Substitutions in a minibinder against a DUF4440 protein

The target is a DUF4440 domain-containing protein from Burkholderiales.

Target sequence: MEHTTAVAQLKLADEARYRAMLAGDIAALEGLLAEELSYTHSSALREGKQAYLASLANGRVRYLDARLSDVEQIIYDGLAMMHGMVVIEAVVDGVERTLDNRFLSVWKRGGGGWQMVAWASTPVPAGAA

Starting binder: EEEEEEEEEEEEKIYFQLQQVMYAVIKIIMNDGGNFSPETITDILEHIIEHFREFARLLFDENFFN

Co-folded model of the target and the binder:
Amino acid sequence: MEHTTAVAQLKLADEARYRAMLAGDIAALEGLLAEELSYTHSSALREGKQAYLASLANGRVRYLDARLSDVEQIIYDGLAMMHGMVVIEAVVDGVERTLDNRFLSVWKRGGGGWQMVAWASTPVPAGAA
Amino acid sequence: EEEEEEEEEEEEKIYFQLQQVMYAVIKIIMNDGGNFSPETITDILEHIIEHFREFARLLFDENFFN
């Protein structure tokens, strides 16, 4: 696959992931997340794919908005990384949260496109922008 | 002044996340049938380490804004 096409496909996969996450669309997320997913929240809570999907499906976590900035891609053959900043508005256990994070995500190329394999993030201190 | 125990917990969170990311990357590399050159593997690892250094700077930087 040519590099320009890989960049565009990863961007579309990540956009689809955020749309599915915000909509609570579990079926769409199933295709965008690798079975071996390791999702580590900025709190250091780590979830596998099924635990992550379960928290969306049962309503414990509801994502209201995600605003990205400073997003960059690093593309290799079969592996990609994305990094940048994200401000997430969410309701967690009925409590509204704003999460202002720097993130790194790792993606692998599957037969049906890119799937996210890892997510890591850290809070950005207030006033650090 | 911040408590020493709280700073150690934040350091542990960064190392835990780094460990999880490295584990995921190693699995991709090992499952790719040897298509990653040593130079490419080095570049991947250096990018990961640099990003986790940035994570640490965000949490523990006492002097960047002086």

All structures and binding outcomes here are computed, not measured.

1. The first mutant is Q20K+D43Y. In helix 1, binder Q20 hydrogen-bonds to target S38 and R46; in helix 2, D43 hydrogen-bonds to target Y76. With these substitutions, affinity will probably decrease sharply, so the starting design remains the incumbent. No reliable binding pose emerges. Lysine may be repelled by target R46, or tyrosine may crowd target Y76.

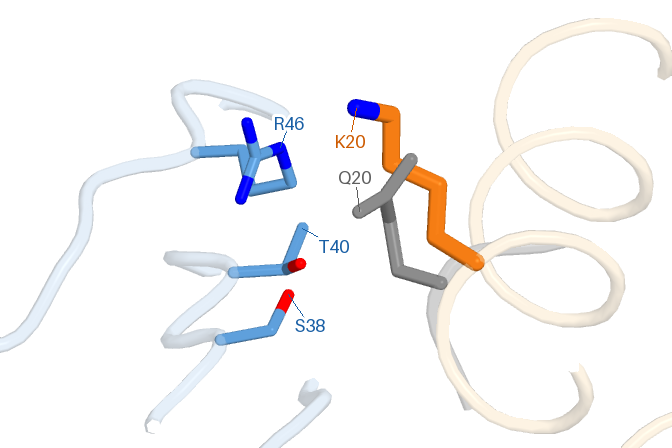
Q20K, with the old side chain in gray, the new one in orange, and target S38, T40 and R46 in blue. Each close-up shows one of several predicted models, with close polar atoms joined by dashes; some don't hold up in repeat predictions, and the text doesn't count them.

2. K13E+F36Y changes a helix 1 lysine lying against target S43 and A44, and a loop phenylalanine resting on target L79. As a result, predicted affinity decreases. E13 retains only target A44, while Y36 keeps its packing and adds hydrogen bonds to the backbone of target G78 and L79. The charge reversal may cost more than those bonds return.

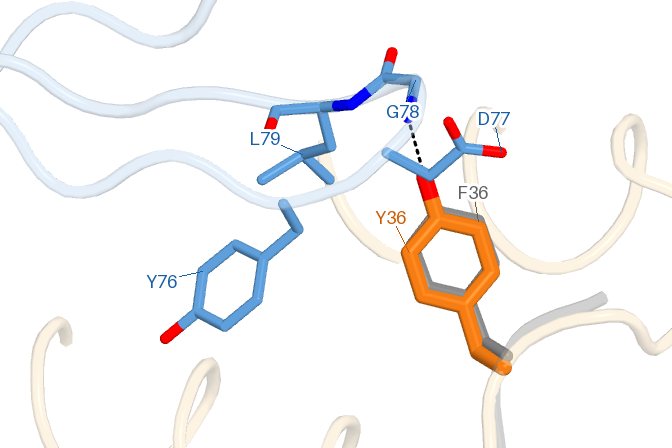
F36Y beside target Y76, D77, G78 and L79.

3. K13L+I44W replaces the same lysine and a helix 2 isoleucine seated against target Y76, L79 and M81. Status: predicted affinity diminished versus the incumbent. The binder sits differently, with L13 meeting target R102 and T122, and W44 touching target G78 and L79 while hydrogen-bonding to the D77 backbone. Tryptophan may be too bulky for the original seat.

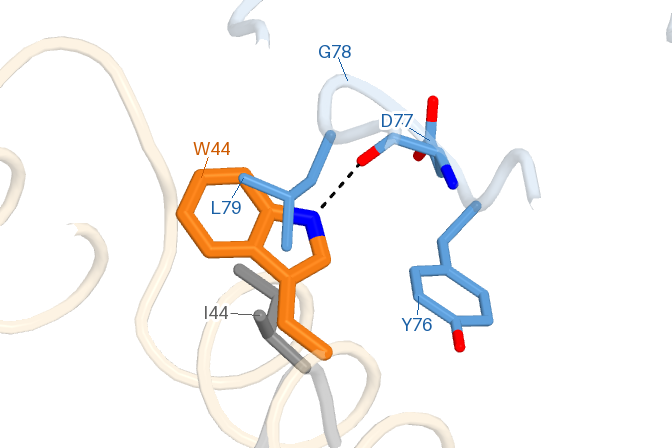
I44W near target Y76, D77, G78 and L79, with the old binder laid onto the new pose.

4. H51Q+E62R alters helix 2, where H51 touches target L104 and E62 has no stable partner. In the event of this change, affinity will probably increase, and the mutant becomes the incumbent. Q51 contacts target H83 and L104 and hydrogen-bonds to R102, which binder E54 now also touches. R62 makes no lasting contact in this model. The flexible glutamine amide is a plausible cause, although neither substitution is tested alone.

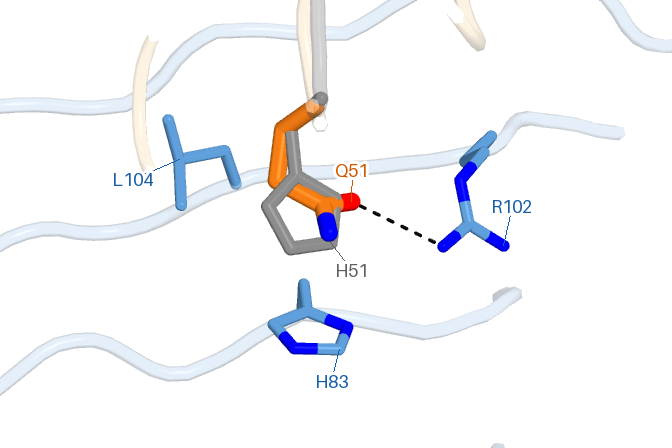
H51Q among target H83, R102 and L104.

5. Q20N+I28V shortens two helix 1 residues: Q20, bonded to target S38 and R46, and I28, lying against target L79 and K108. Predicted affinity holds, and the incumbent stays. N20 hydrogen-bonds to target T40 and leans on R46, while V28 reaches target L79, K108 and V117. Both sites seem to accept a shorter side chain of similar chemistry.

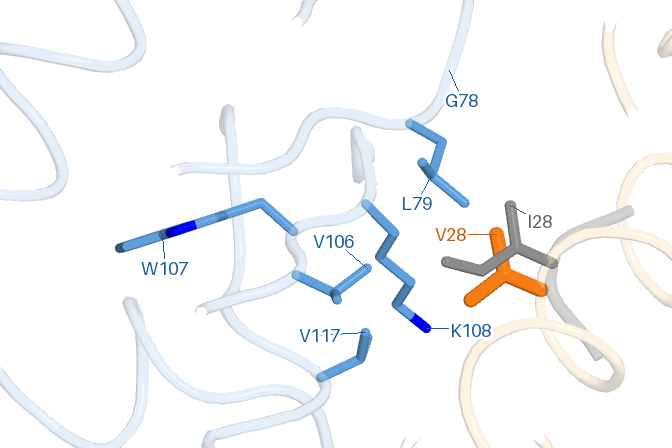
I28V with target L79, V106, K108 and V117.

6. A24G+L58E changes a helix 1 alanine that grazes target V117 and A118, and a helix 2 leucine contacting target R102, T122 and P125. Status: computed affinity diminished versus the incumbent. G24 only brushes target V117, E58 only brushes target P125, and binder Q51 loses its bond to target R102. Lost hydrophobic packing could be responsible, as could glycine's tendency to loosen a helix.

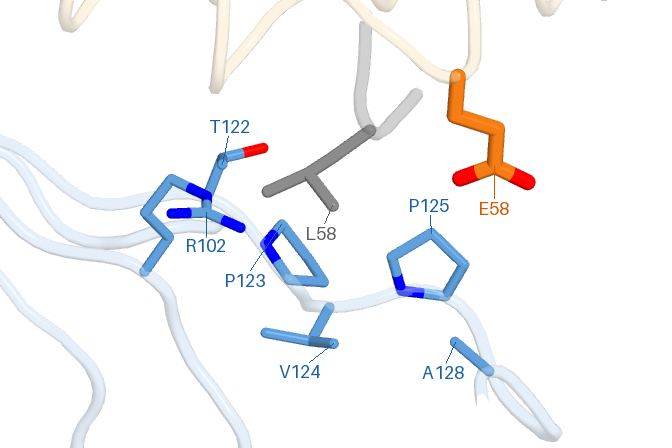
L58E near target R102, T122 and P125.

7. A24V+F55L enlarges that alanine and replaces a helix 2 ring spanning target R102, F103, A120, S121 and T122. With this pair, affinity will probably decrease. V24 settles against target V117 and A118, but L55 keeps only target R102 and T122, and binder Q51 leaves target L104. Either the missing ring matters or the branched valine suits this close-lying helical position poorly.

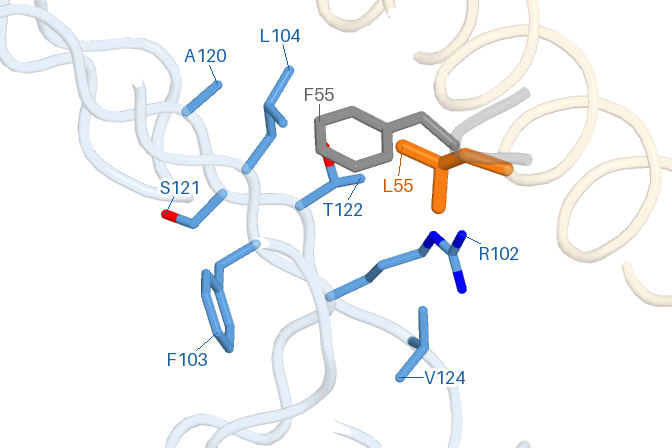
F55L with target R102, F103, A120, S121 and T122.

8. Q17H+V21L falls in helix 1. Q17 rests on target T40 and A120 and hydrogen-bonds to the S121 backbone, while V21 touches target L104. As a result of the substitutions, predicted affinity decreases greatly. Without a dependable pose, the new contacts are unknown. Two bulkier side chains a turn apart may keep the helix from lying against the target's strands.

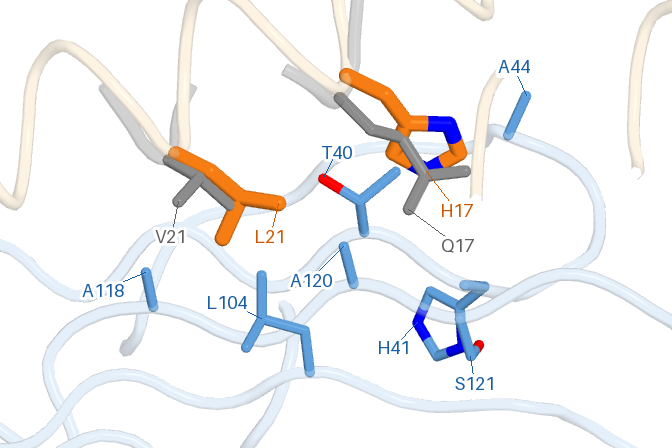
Q17H+V21L facing target T40, L104, A120 and S121.

9. V25I+F55A extends a helix 1 valine touching target V106 and removes the ring spanning target R102, F103 and A120 through T122. Status: predicted affinity retained from the incumbent, which stays. I25 adds target L79, A55 keeps only target T122, and binder Q17 gains a bond to the target H41 backbone. Gains along helix 1 may offset the lost ring. Since F55 is dispensable here, A24V becomes more suspect in mutant 7.

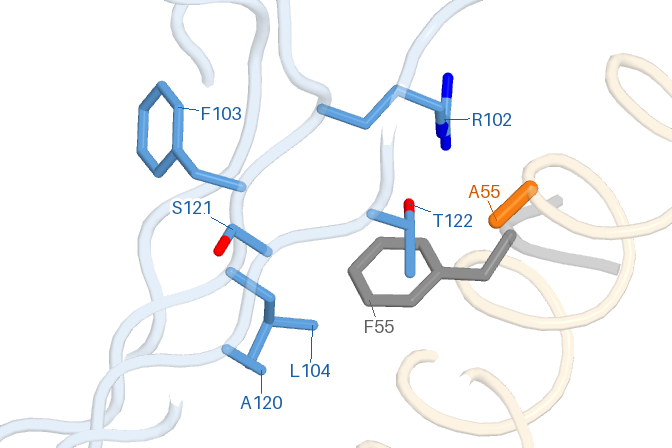
F55A with target R102, F103, A120 and T122.

10. I44F+Q51H changes I44, now against target Y76 and L79, and reverts Q51, which engages target H83, R102 and L104. In that event, affinity will probably decrease steeply. F44 additionally reaches target A80, M81 and V106, and H51 keeps glutamine's partners, so the local contacts do not explain the drop. Binder F52 and E54 lose target L104 and R102, respectively, suggesting that the larger residue at 44 may displace helix 2.

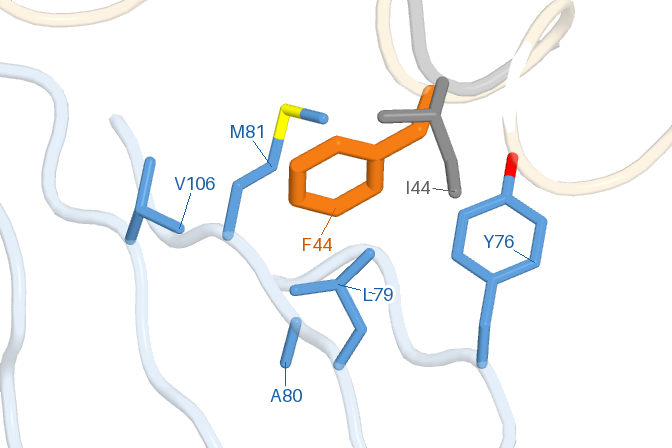
I44F among target Y76, L79, A80, M81 and V106.

11. F52K+L59V alters helix 2, where F52 lies on target L104 and L59 has no consistent contact. As a result, modelled affinity decreases. K52 finds no stable partner, V59 merely skims target T122, and binder F16 loses target R46. Putting a charge where a ring covered hydrophobic surface is the likelier cost.

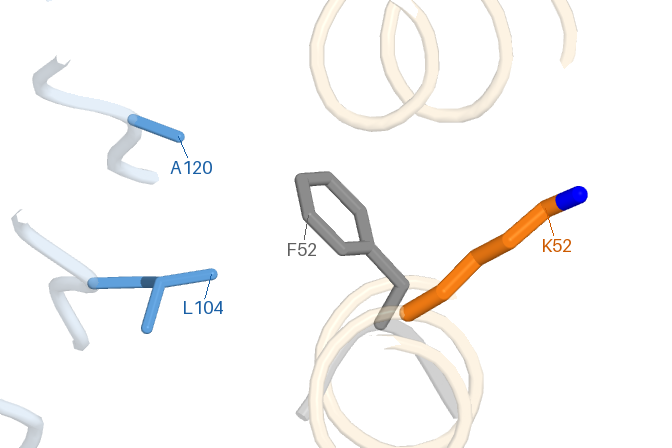
F52K near target L104 and A120.

12. H47K+D61L also lies in helix 2. H47 contacts target I74 and M81, while D61 has no regular partner. Status: predicted affinity improved over the incumbent, which this mutant replaces. K47 keeps histidine's partners, presumably through its aliphatic stem, and L61 lightly touches target P125. Binder I28 and D43 gain packing against target V117 and Y76, respectively. Closer seating or the binder's reduced negative charge may help, but the two substitutions' contributions cannot be separated.

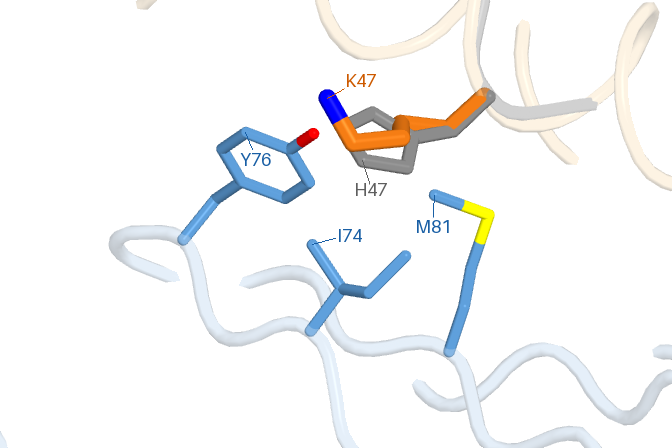
H47K beside target I74, Y76 and M81.

13. Q17A+K27R removes the glutamine engaging target T40, A120 and S121, and replaces a helix 1 lysine that just reaches target E36. With these changes, affinity will probably stay put, and the incumbent is kept. A17 only grazes target T40 and A120, while R27 lies more fully against target E36. The lost backbone hydrogen bond may contribute little, or arginine may compensate.

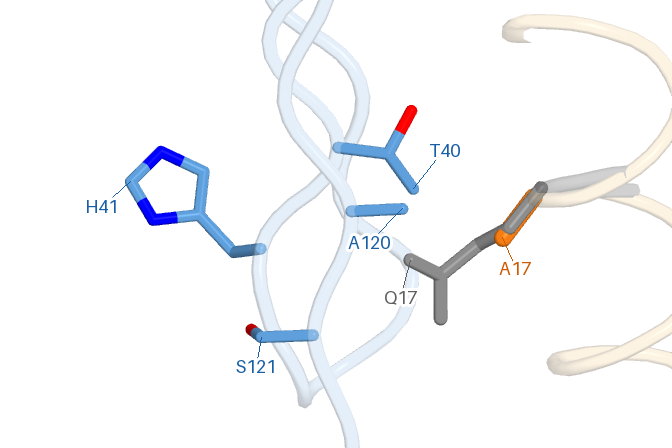
Q17A with target T40, H41, A120 and S121.

14. F64A+N66Q changes two residues at the binder's C-terminal end, neither in sustained contact with the target. Expected affinity holds, leaving the incumbent in place. The replacements are equally unengaged, which probably explains the result, although binder Q20 picks up target R46 and binder F52 picks up target A120.

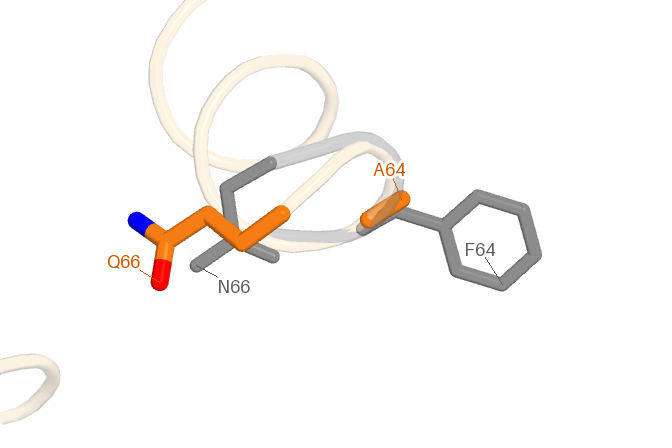
F64A+N66Q, with no target residue close enough to draw.

15. I41T+E54I changes helix 2 at I41, which lacks a steady partner, and E54, which leans on target R102. Status: computed affinity retained, incumbent unchanged. T41 remains unengaged and I54 still meets target R102, suggesting that this contact does not require a negative charge.

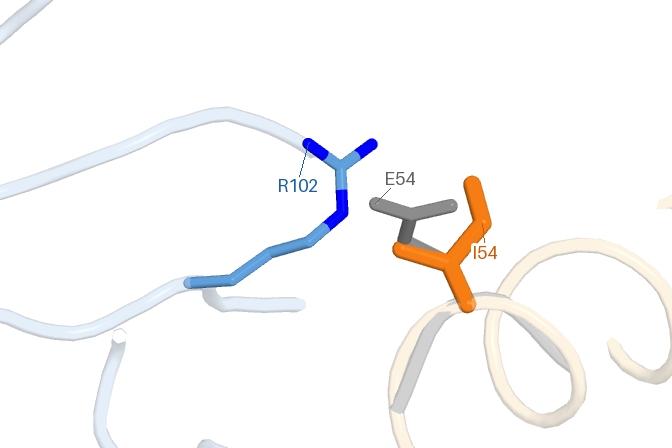
E54I beside target R102.

16. P38K+E54I repeats the substitution next to target R102 and replaces a proline early in helix 2 that has no persistent target contact. In this event, affinity will probably stay put, and the mutant is not carried forward. K38 finds no partner and I54 again touches target R102, supporting the idea that packing suffices there.

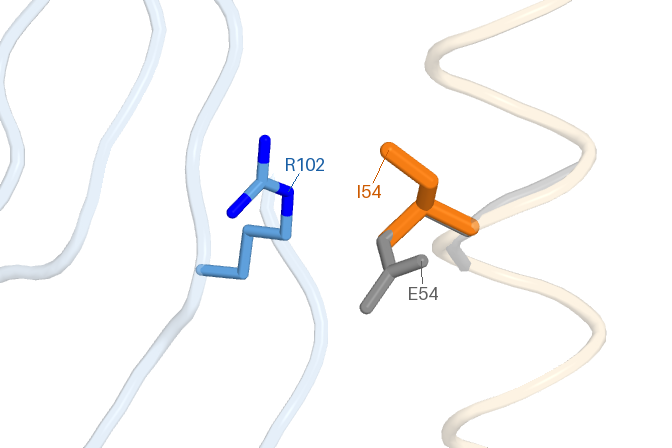
E54I and the neighboring target R102.

17. F16L+F36E replaces two rings, one in helix 1 against target R46 and one in the loop against target L79. As a result, predicted affinity decreases. The pose shifts, L16 disengages, and binder K13 and Q17 lose packing. Binder E36 hydrogen-bonds to the backbone of target G78 and L79 but sits against the like-charged target D77. Repulsion and lost aromatic packing may both contribute.

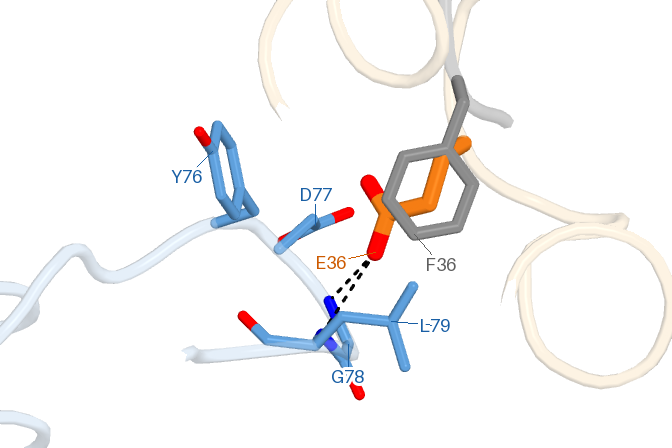
F36E near target Y76, D77, G78 and L79.

The best design is mutant 12, which carries H47K+H51Q+D61L+E62R and is predicted to bind far better than the start.

Final binder: EEEEEEEEEEEEKIYFQLQQVMYAVIKIIMNDGGNFSPETITDILEKIIEQFREFARLLFLRNFFN

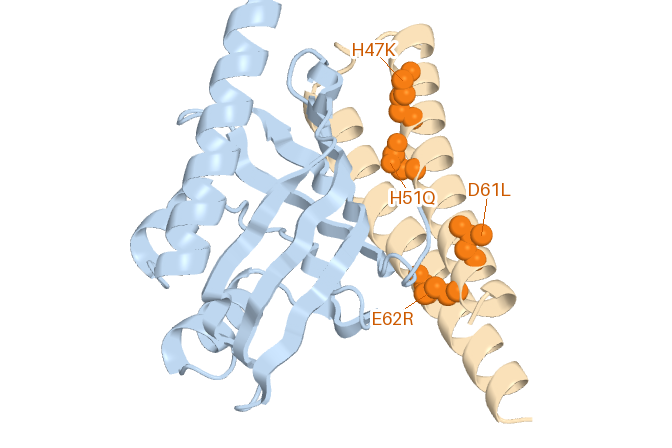
The whole final complex, with the target pale blue, the binder pale orange, and side chains that differ from the start as orange spheres.

The predictions favor two helices laid across the target's strands, with hydrophobic side chains at the center. Binder V25, I28, F36, I44, I48 and F52 cover target Y76, L79, M81, L104, V106 and V117. Valine or isoleucine appears acceptable at binder positions 25 and 28, while the favored designs keep alanine at 24, isoleucine at 44 and phenylalanine at 16, 36 and 52.

Around that center, they favor long side chains with polar tips: binder K47 along target I74 and M81, Q51 bonded to target R102, and R62, which in the final model hydrogen-bonds to target T122 and the P123 backbone. Binder D43 bonds to target Y76, a neutral amide suits binder position 20, and binder F55 and L58 cover target R102 and T122. Binder positions 38, 41, 54, 64 and 66 tolerate the changes tried, and 17 and 55 accept alanine alongside a possibly compensating substitution.

The changes to avoid are inferred from paired substitutions. On the binder, the predictions disfavor aromatic bulk at 44, enlarging 17 and 21 together, lysine at 20 or 52, glutamate at 36 or 58, and replacing K13. Extra contacts or hydrogen bonds do not by themselves raise predicted affinity, particularly when packing elsewhere is disturbed.